Designing a nanobody against a Nitrobacteraceae DNA methyltransferase

The target is a DNA methyltransferase from Nitrobacteraceae, or possibly one domain of it. The site is mostly helical, with a neighbouring strand and loops at its edges.

Target sequence: MRGRNEKTIRIARRLRVNQTDAETVLWNRIRNRQIAGHKFARQVPIAGYICDFVCRELSLIVEVDGGQHSASTADAIRDCRLADDGYKVLRFWNNEVLGNIDGVLTTLQAELSDRAARSS

Starting nanobody: QVQLVESGGGLVQAGGSLRLSCAASGFTFDLSVMAWFRRAPGKEREFVAAISLSSGILFYTDSVKGRFTISRDHAKNTVSLQMNSLRPEDTAVYYCATDTRGGGSYYWGQGTRVTVSA

A model of the two together, with the target as the first chain:
């Protein structure tokens, strides 16, 4: 079991590094009000979940998910709990962020604009 | 101990209706989110519908919107799924699920089989 435990630990560390890379790439593009002037915070606890990025003024959560699980199966109950607090969840896969950051930012910009228009 | 018991499955013709129920115990029902998932033969489990038991906020997968209705009954600690205009592709084992703590750890029922014949 020693060799299996080390392999399992190495695989888990690799998966965390890839997710951290994608989170870092997205954070570097949205921090400091870089996207449409909106403030994001990271690693914010809401309703018992740690949320990747949160824009409180527009009640928007942005998540970067690993490609290891079905998003719709795992996320529906979480999204329902976050909706109780008024938040919408917008999700991107790690490979979308790392491989198509411009497309991710376009989608995010559209969502922010739509929500800002509804707030005014 | 969290327990979820589904009932109401069966055989129905296409275009027909069926009502599933999920009886819940062993947790604080009023503060939970409950959901229905389904698994068709040879496929992964997929989300069908969810309801916040505190607020009543609803979510549905696109393929069932307008046909399925999730509802709650606080007096009986049950969540129901009314399934109308059933299609053969709705054939699956339907599972009730809840996340009693948040954080993504779900409890699952044993499932109830729904078969929709052409």
């Amino acid at each position: 079991m020693r060799g299996r435990n080390e392999k399992t630990i190495r695989i888990a560390r690799r998966l965390r590094v890839n997710q951290t890379d994608a989170e870092t790439v997205l954070w570097n593009r949205i921090r400091n009000r870089q996207i449409a002037g909106h403030k994001f915070a990271r690693q914010v606890p809401i309703a018992g979940y740690i949320c990747d990025f949160v824009c409180r003024e527009l009640s928007l959560i942005v998540e970067v998910d690993g490609g290891q699980h079905s998003a719709s199966t795992a996320d529906a109950i979480r999204d329902c709990r976050l909706a109780d607090d008024g938040y919408k969840v917008l999700r991107f896969w790690n490979n979308e962020v790392l491989g198509n950051i411009d497309g991710v930012l376009t989608t995010l910009q559209a969502e922010l604009s739509d929500r800002a228009a509804r707030s005014s | 101990q969290v327990q979820l018991v589904e009932s109401g499955g069966g055989l129905v013709q296409a275009g027909g209706s069926l009502r599933l129920s999920c009886a819940a115990s062993g947790f604080t029902f009023d503060l939970s989110v409950m959901a229905w998932f389904r698994r068709a033969p040879g496929k992964e489990r997929e989300f069908v519908a969810a309801i916040s038991l505190s607020s009543g906020i609803l979510f549905y997968t696109d393929s069932v919107k307008g046909r399925f209705t999730i509802s709650r009954d606080h007096a009986k600690n049950t969540v129901s799924l009314q399934m109308n205009s059933l299609r053969p592709e709705d054939t699956a084992v339907y599972y009730c699920a809840t996340d009693t703590r948040g954080g993504g750890s779900y409890y699952w029922g044993q499932g109830t089989r729904v078969t929709v014949s052409a």

Residues are numbered sequentially along each chain, without an antibody numbering scheme. All structures and binding effects here come from computation and would have to be confirmed by experiment.

The helical part of the site runs from T73 to D85, with G86 just beyond it and A47, G48 and Y49 nearby. At the start, the binder's framework residues F37 and F47 cover target T73, A76 and I77. In CDR1, V33 rests on target I77, C80 and R81. In CDR2, S52, S54 and S55 hydrogen-bond to target D84, while I57 and F59 lie against target A83. In CDR3, D99 hydrogen-bonds to target Y49, and Y106 to the backbone of target A74.

Each step makes changes to the baseline, the best binder so far, and is compared with it.

Step 1. Changing S to A at position 52 is predicted to strengthen binding. This CDR2 residue trades its hydrogen bond to target D84 for simple packing, and binder S54 also loses its bond to D84. Elsewhere, binder A50 meets target C80, and binder G103 forms a backbone hydrogen bond with target G48. A small nonpolar side chain may let the loop settle better against the helix. The variant becomes the baseline.

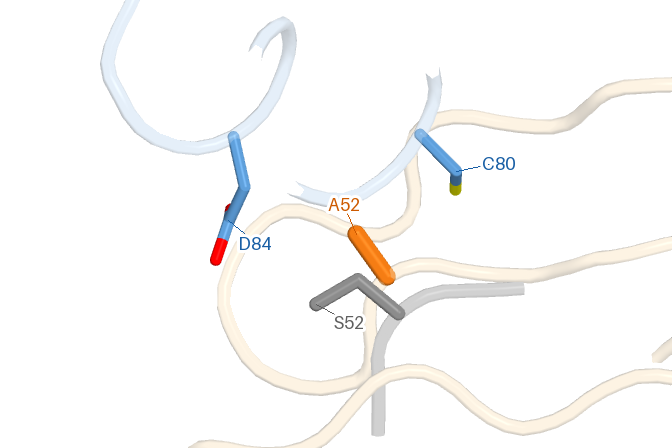
S to A at position 52, with the old side chain gray, the new one orange, and target C80 and D84 blue. Here and below, any dashes link polar atoms that lie close in one sampled model; the text follows the consensus of the predictions, so the two can differ.

Step 2. Together, S to N at position 55, F to V at 59, T to W at 100 and G to Q at 102 are predicted to weaken binding greatly. No reliable pose emerges, so only the old contacts offer clues. Valine may be too short to replace the ring that covers target D79, C80 and A83, and the bulkier CDR3 residues may crowd target R81. The baseline stays.

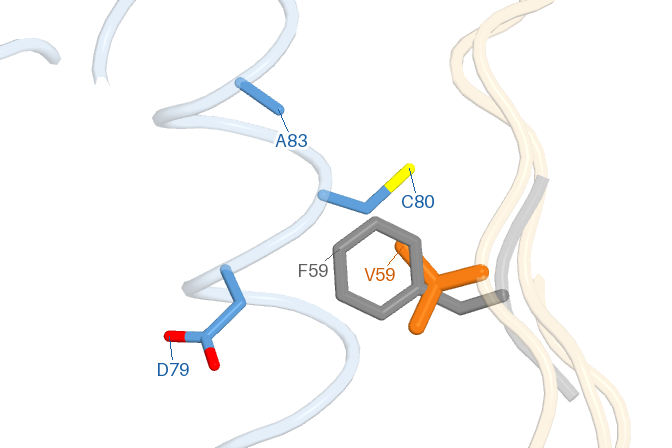
F to V at position 59, beside target D79, C80 and A83.

Step 3. The changes are L to D at position 31, S to Y at 54, F to R at 59 and G to E at 103, and they are predicted to weaken binding sharply. The variant cannot be placed with confidence and is dropped. Arginine puts a charge where binder F59 covers the largely nonpolar target C80 and A83, and glutamate may disturb the backbone bond to target G48. Neither explanation is tested alone.

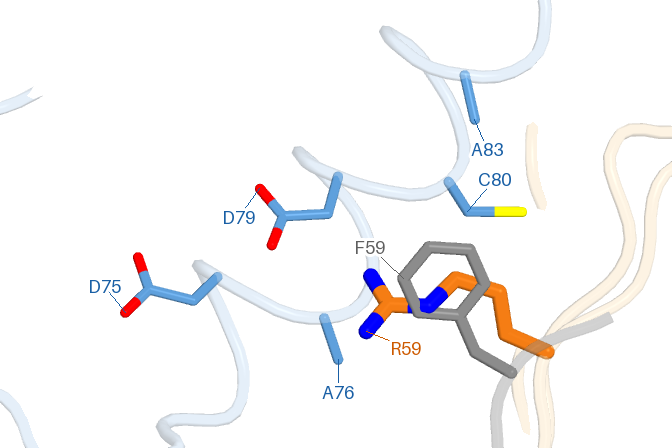
F to R at position 59, with target A76, D79, C80 and A83.

Step 4. Changing S to R at both positions 32 and 55 is predicted to strengthen binding. Binder S32 only grazes target R81, whereas R32 lies along it, forms salt bridges with target D84 and D85, and bonds to the D84 backbone. Binder R55 gives up serine's bond to the D84 side chain for one to its backbone, and extends over target D85 and G86. The backbone at binder positions 53 and 54 now bonds to D84 too, as does the S54 side chain. These gains apparently outweigh the like charge of target R81 and the loss of some contact with target I77 and G48. Both arginines are carried forward, with their separate contributions unknown.

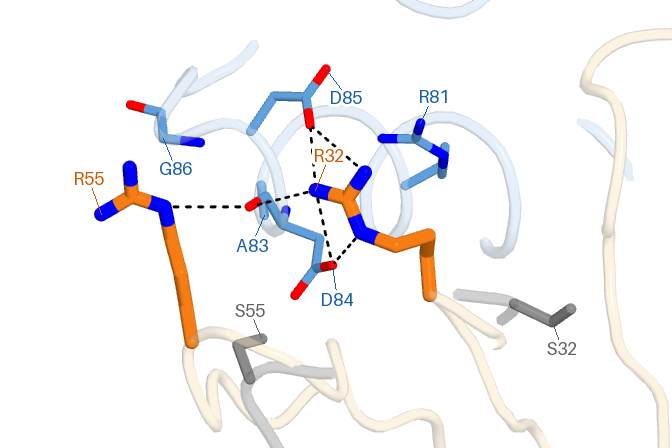
S to R at positions 32 and 55, with target R81, D84, D85 and G86.

Step 5. Combining R to Q at position 32, A to F at 50, A to R at 52 and R to N at 55 is predicted to weaken binding severely. There is no dependable model of this complex. Glutamine cannot keep the salt bridges to target D84 and D85, and the alanines already touch target C80 and D84, so large replacements probably lack room. None of this is kept.

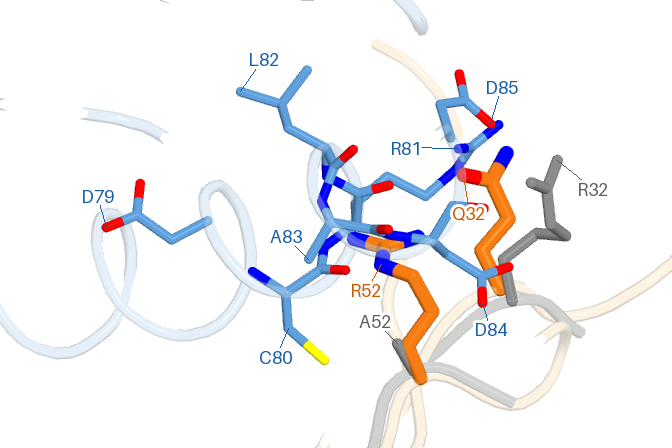
R to Q at position 32 and A to R at 52, laid onto the baseline pose beside target D79 to D85.

Step 6. Here R to S at position 32, S to R at 54, D to S at 99 and G to D at 103 are predicted to weaken binding. Binder S32 hydrogen-bonds to target R81 but forfeits the salt bridges, and S99 loses the bond to target Y49 and most contact with target I77. Binder R54 retains only its backbone bond to target D84. Although binder R101 now pairs with target D84 and D85, that seems too little compensation, and the baseline stands.

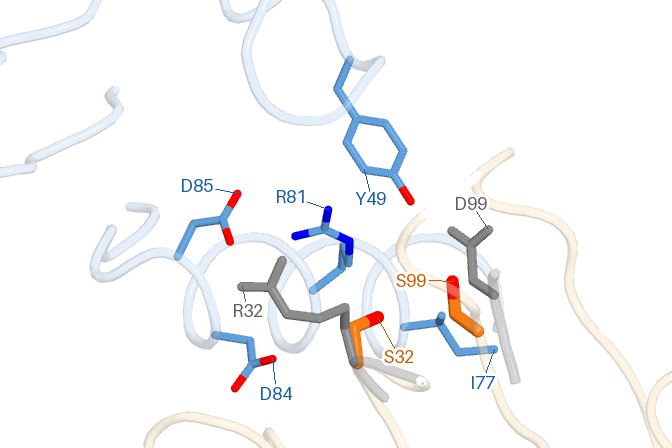
R to S at position 32 and D to S at 99, with target Y49, I77, R81, D84 and D85.

Step 7. Pairing A to R at position 52 with G to L at 103 is predicted to weaken binding greatly. No trustworthy pose results, and the pair is discarded. Binder G103 only brushes target Y49, while A52 sits directly against target D84, which makes crowding at 52 the likelier cause. An opposite charge is useful only if the side chain carrying it fits.

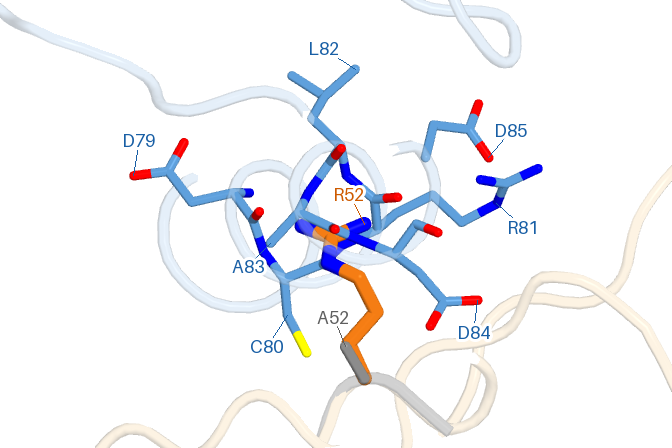
A to R at position 52, overlaid on the baseline pose near target C80, R81, A83 and D84.

Step 8. The changes L to I at position 53, S to I at 54, G to N at 56 and G to P at 104 are predicted to strengthen binding. Both isoleucines keep their backbone hydrogen bonds to target D84, and I54 replaces serine's side-chain bond with packing. Binder N56 lightly touches D84, and P104 makes no lasting target contact. The contacts explain little here, though replacing flexible glycines may help hold the loops in shape. All four changes enter the baseline.

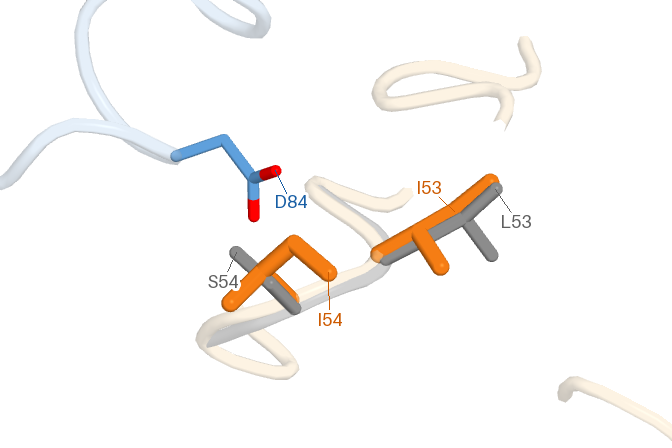
L to I at position 53 and S to I at 54, beside target D84.

Step 9. Taken together, R to Q at position 32, R to N at 55, D to L at 99 and Y to F at 106 are predicted to weaken binding sharply. The binder's placement becomes uncertain. These changes remove the groups that form salt bridges with target D84 and D85 and hydrogen bonds with target Y49 and A74, so polar anchoring probably suffers across the site. The set is rejected.

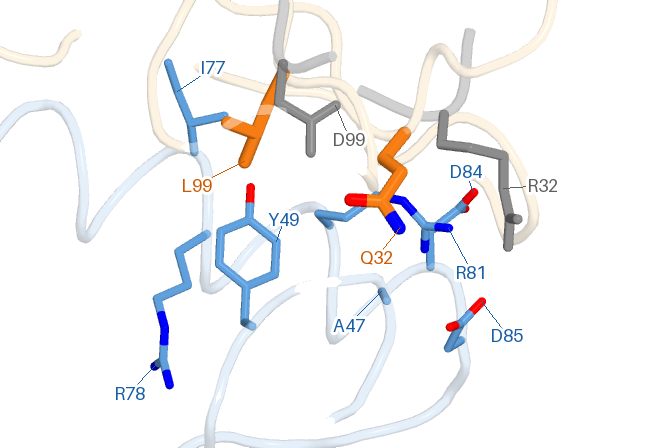
R to Q at position 32 and D to L at 99, laid onto the baseline pose with target Y49, I77, R81, D84 and D85.

Step 10. On its own, V to I at position 33 is predicted to weaken binding greatly. Isoleucine touches target C80 and R81 just as valine does. However, binder R32 stops packing against target D84 and binder I53 loses its backbone bond there, while binder D99 gains a salt bridge with R81. These modest shifts hardly explain so large an effect, but one extra carbon may be too much for a tight spot. Valine stays.

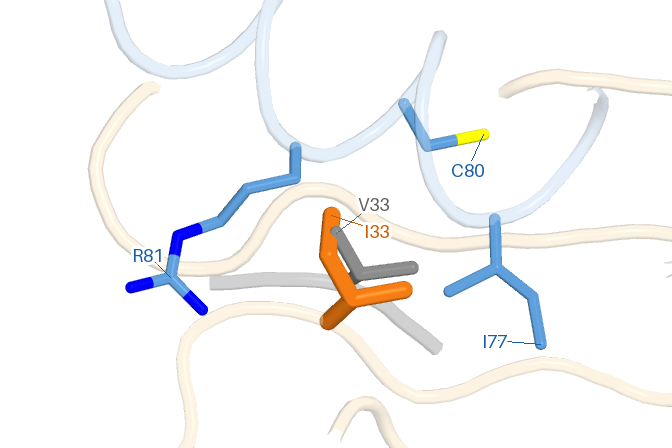
V to I at position 33, with target I77, C80 and R81.

Step 11. Changing A to I at position 35, I to K at 57, D to Q at 99 and G to S at 103 is predicted to weaken binding severely. Without a credible pose, the reasons are tentative. Isoleucine may crowd target I77, lysine brings charge to a nonpolar contact with target A83, and glutamine may not reproduce aspartate's bond to target Y49. The baseline is unchanged.

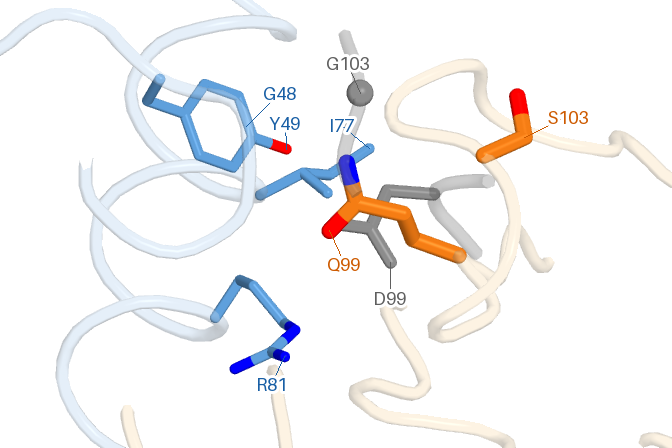
D to Q at position 99 and G to S at 103, overlaid on the baseline pose with target G48, Y49, I77 and R81.

Step 12. The combination of I to L at position 53, R to F at 55, F to M at 59 and Y to F at 106 is predicted to weaken binding greatly. The pose shifts. Binder F55 and M59 cover much the same surface as before, but positions 53 and 55 lose their hydrogen bonds to target D84, and binder R32 loses its bond to that residue's backbone. Lacking a hydroxyl, F106 no longer bonds to target A74. Packing and new CDR3 links to target R81 apparently cannot replace these bonds, and the variant is set aside.

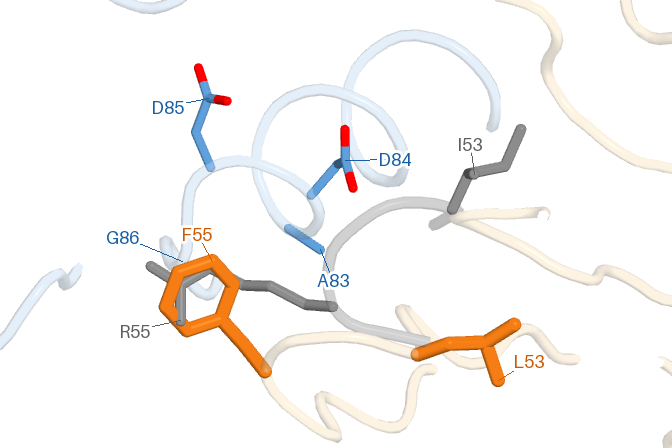
R to F at position 55 and I to L at 53, with target A83, D84, D85 and G86.

Step 13. Changing I to F at position 53 is predicted to leave binding about the same. The residue loses its backbone bond to target D84, and binder R32 and F59 lose some packing. In exchange, binder A35 meets target I77, and binder A52 and I57 meet target C80. The bond from position 53 thus seems dispensable, so its loss alone is unlikely to explain step 10. The baseline keeps I53.

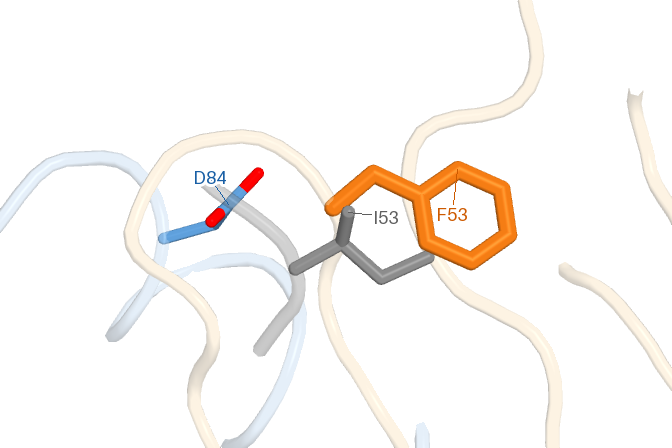
I to F at position 53, beside target D84.

Step 14. Together, A to V at position 52 and D to N at 99 are predicted to weaken binding sharply. Mild as they look, they leave no well-defined pose. Branched valine may not fit where alanine meets target A83 and D84, and asparagine removes a negative charge beside target Y49 and R81. Either could be responsible, and neither is kept.

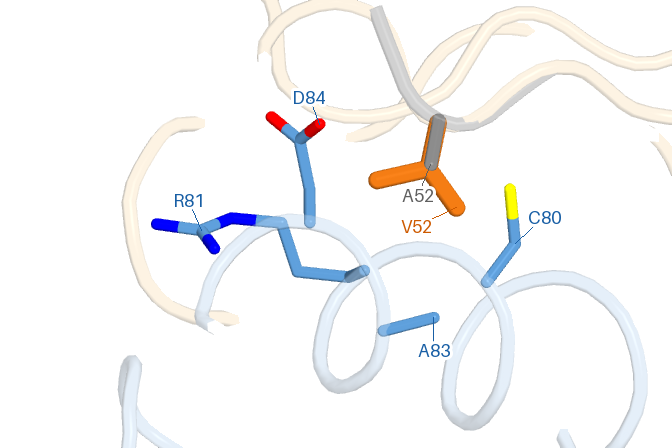
A to V at position 52, laid onto the baseline pose near target C80, R81, A83 and D84.

Step 15. Pairing A to Y at position 52 with F to E at 59 is predicted to weaken binding greatly. The complex cannot be modelled reliably. Tyrosine probably overfills the space against target A83 and D84, while glutamate replaces the ring on target C80 and A83 with a negative charge near target D79. The baseline holds.

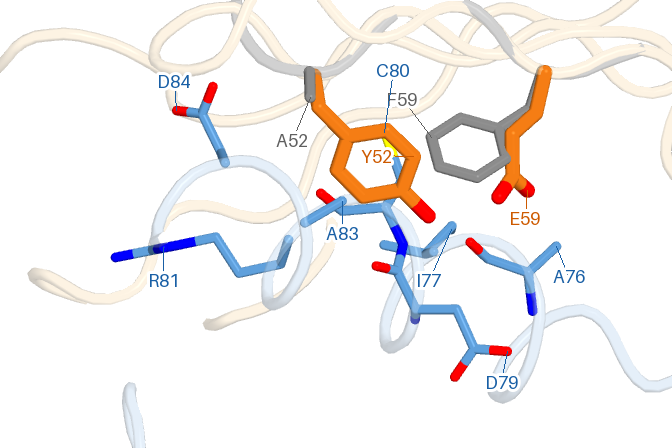
A to Y at position 52 and F to E at 59, overlaid on the baseline pose with target D79, C80, A83 and D84.

Step 16. The single change I to W at position 51 is predicted to make little difference to binding. Both residues only skim target C80. This side chain probably points away from the interface, which would explain why bulk is tolerated right next to binder A52. The baseline retains isoleucine.

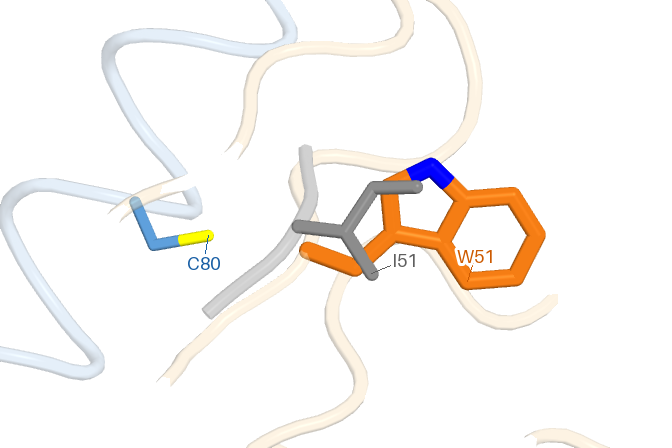
I to W at position 51, near target C80.

Step 17. Changing A to S at position 52, I to F at 53, R to M at 55 and D to E at 99 is predicted to weaken binding. Binder S52 regains its hydrogen bond to target D84, and E99 keeps the bond to target Y49 and adds a salt bridge with target R81, though it leaves target I77. Binder F53 loses its backbone bond to D84, while M55 loses arginine's bond to the D84 backbone and its reach over target D85 and G86. Step 1 suggests that serine contributes to the loss, and step 13 that phenylalanine matters little. These changes are dropped.

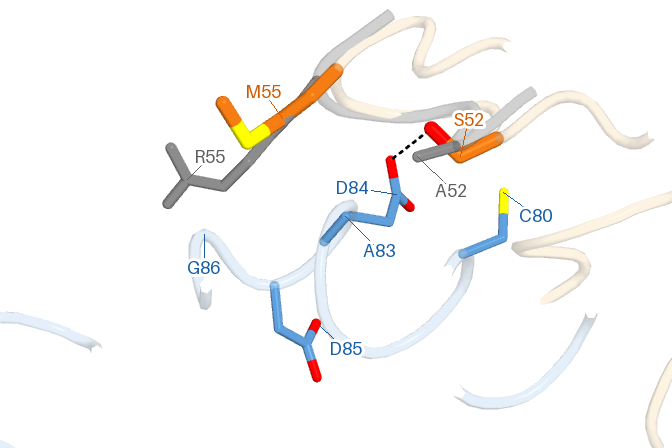
R to M at position 55 and A to S at 52, with target C80, A83, D84, D85 and G86.

The best design overall comes from step 8 and includes the changes from steps 1 and 4, giving R32, A52, I53, I54, R55, N56 and P104. It is predicted to bind far more strongly than the starting nanobody, with moderate confidence in the modelled interface.

Final nanobody: QVQLVESGGGLVQAGGSLRLSCAASGFTFDLRVMAWFRRAPGKEREFVAAIAIIRNILFYTDSVKGRFTISRDHAKNTVSLQMNSLRPEDTAVYYCATDTRGGPSYYWGQGTRVTVSA

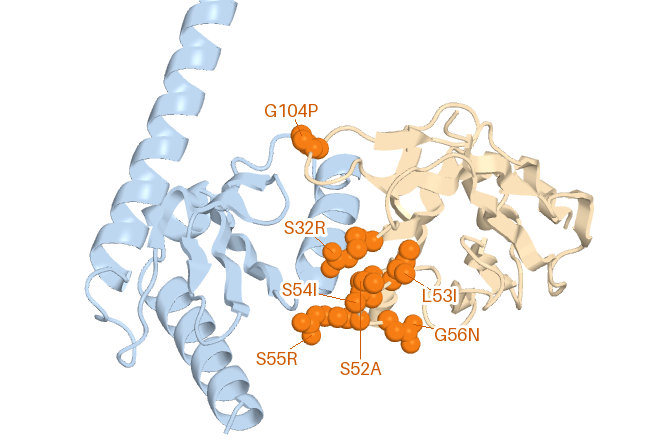
The whole final complex, with the target pale blue, the binder pale orange and side chains that differ from the start as orange spheres.

The predictions favor a binder that surrounds target D84 and covers the helix leading up to it. The binder backbone at positions 53 to 55 supplies hydrogen bonds to D84, arginine at 32 pairs with target D84 and D85, and arginine at 55 reaches over the helix end. Close against the helix, small nonpolar side chains are preferred, namely alanine at 52 and valine at 33, each supported by a single-change comparison.

Further along the site, the models favor phenylalanine at 59 over target C80 and A83, aspartate at 99 beside target Y49 and R81, and tyrosine at 106 with its hydroxyl on the backbone of target A74. These preferences, like those for the arginines, rest on combined changes and are less certain. Binder F37, F47 and W108 add aromatic packing around target T73, A76 and I77, but are never varied.

The predictions argue against enlarging positions 33 or 52, placing a charge at 59, or removing the polar groups at 32, 55, 99 and 106. A large aromatic side chain at 51 or 53 is tolerated but brings no predicted gain.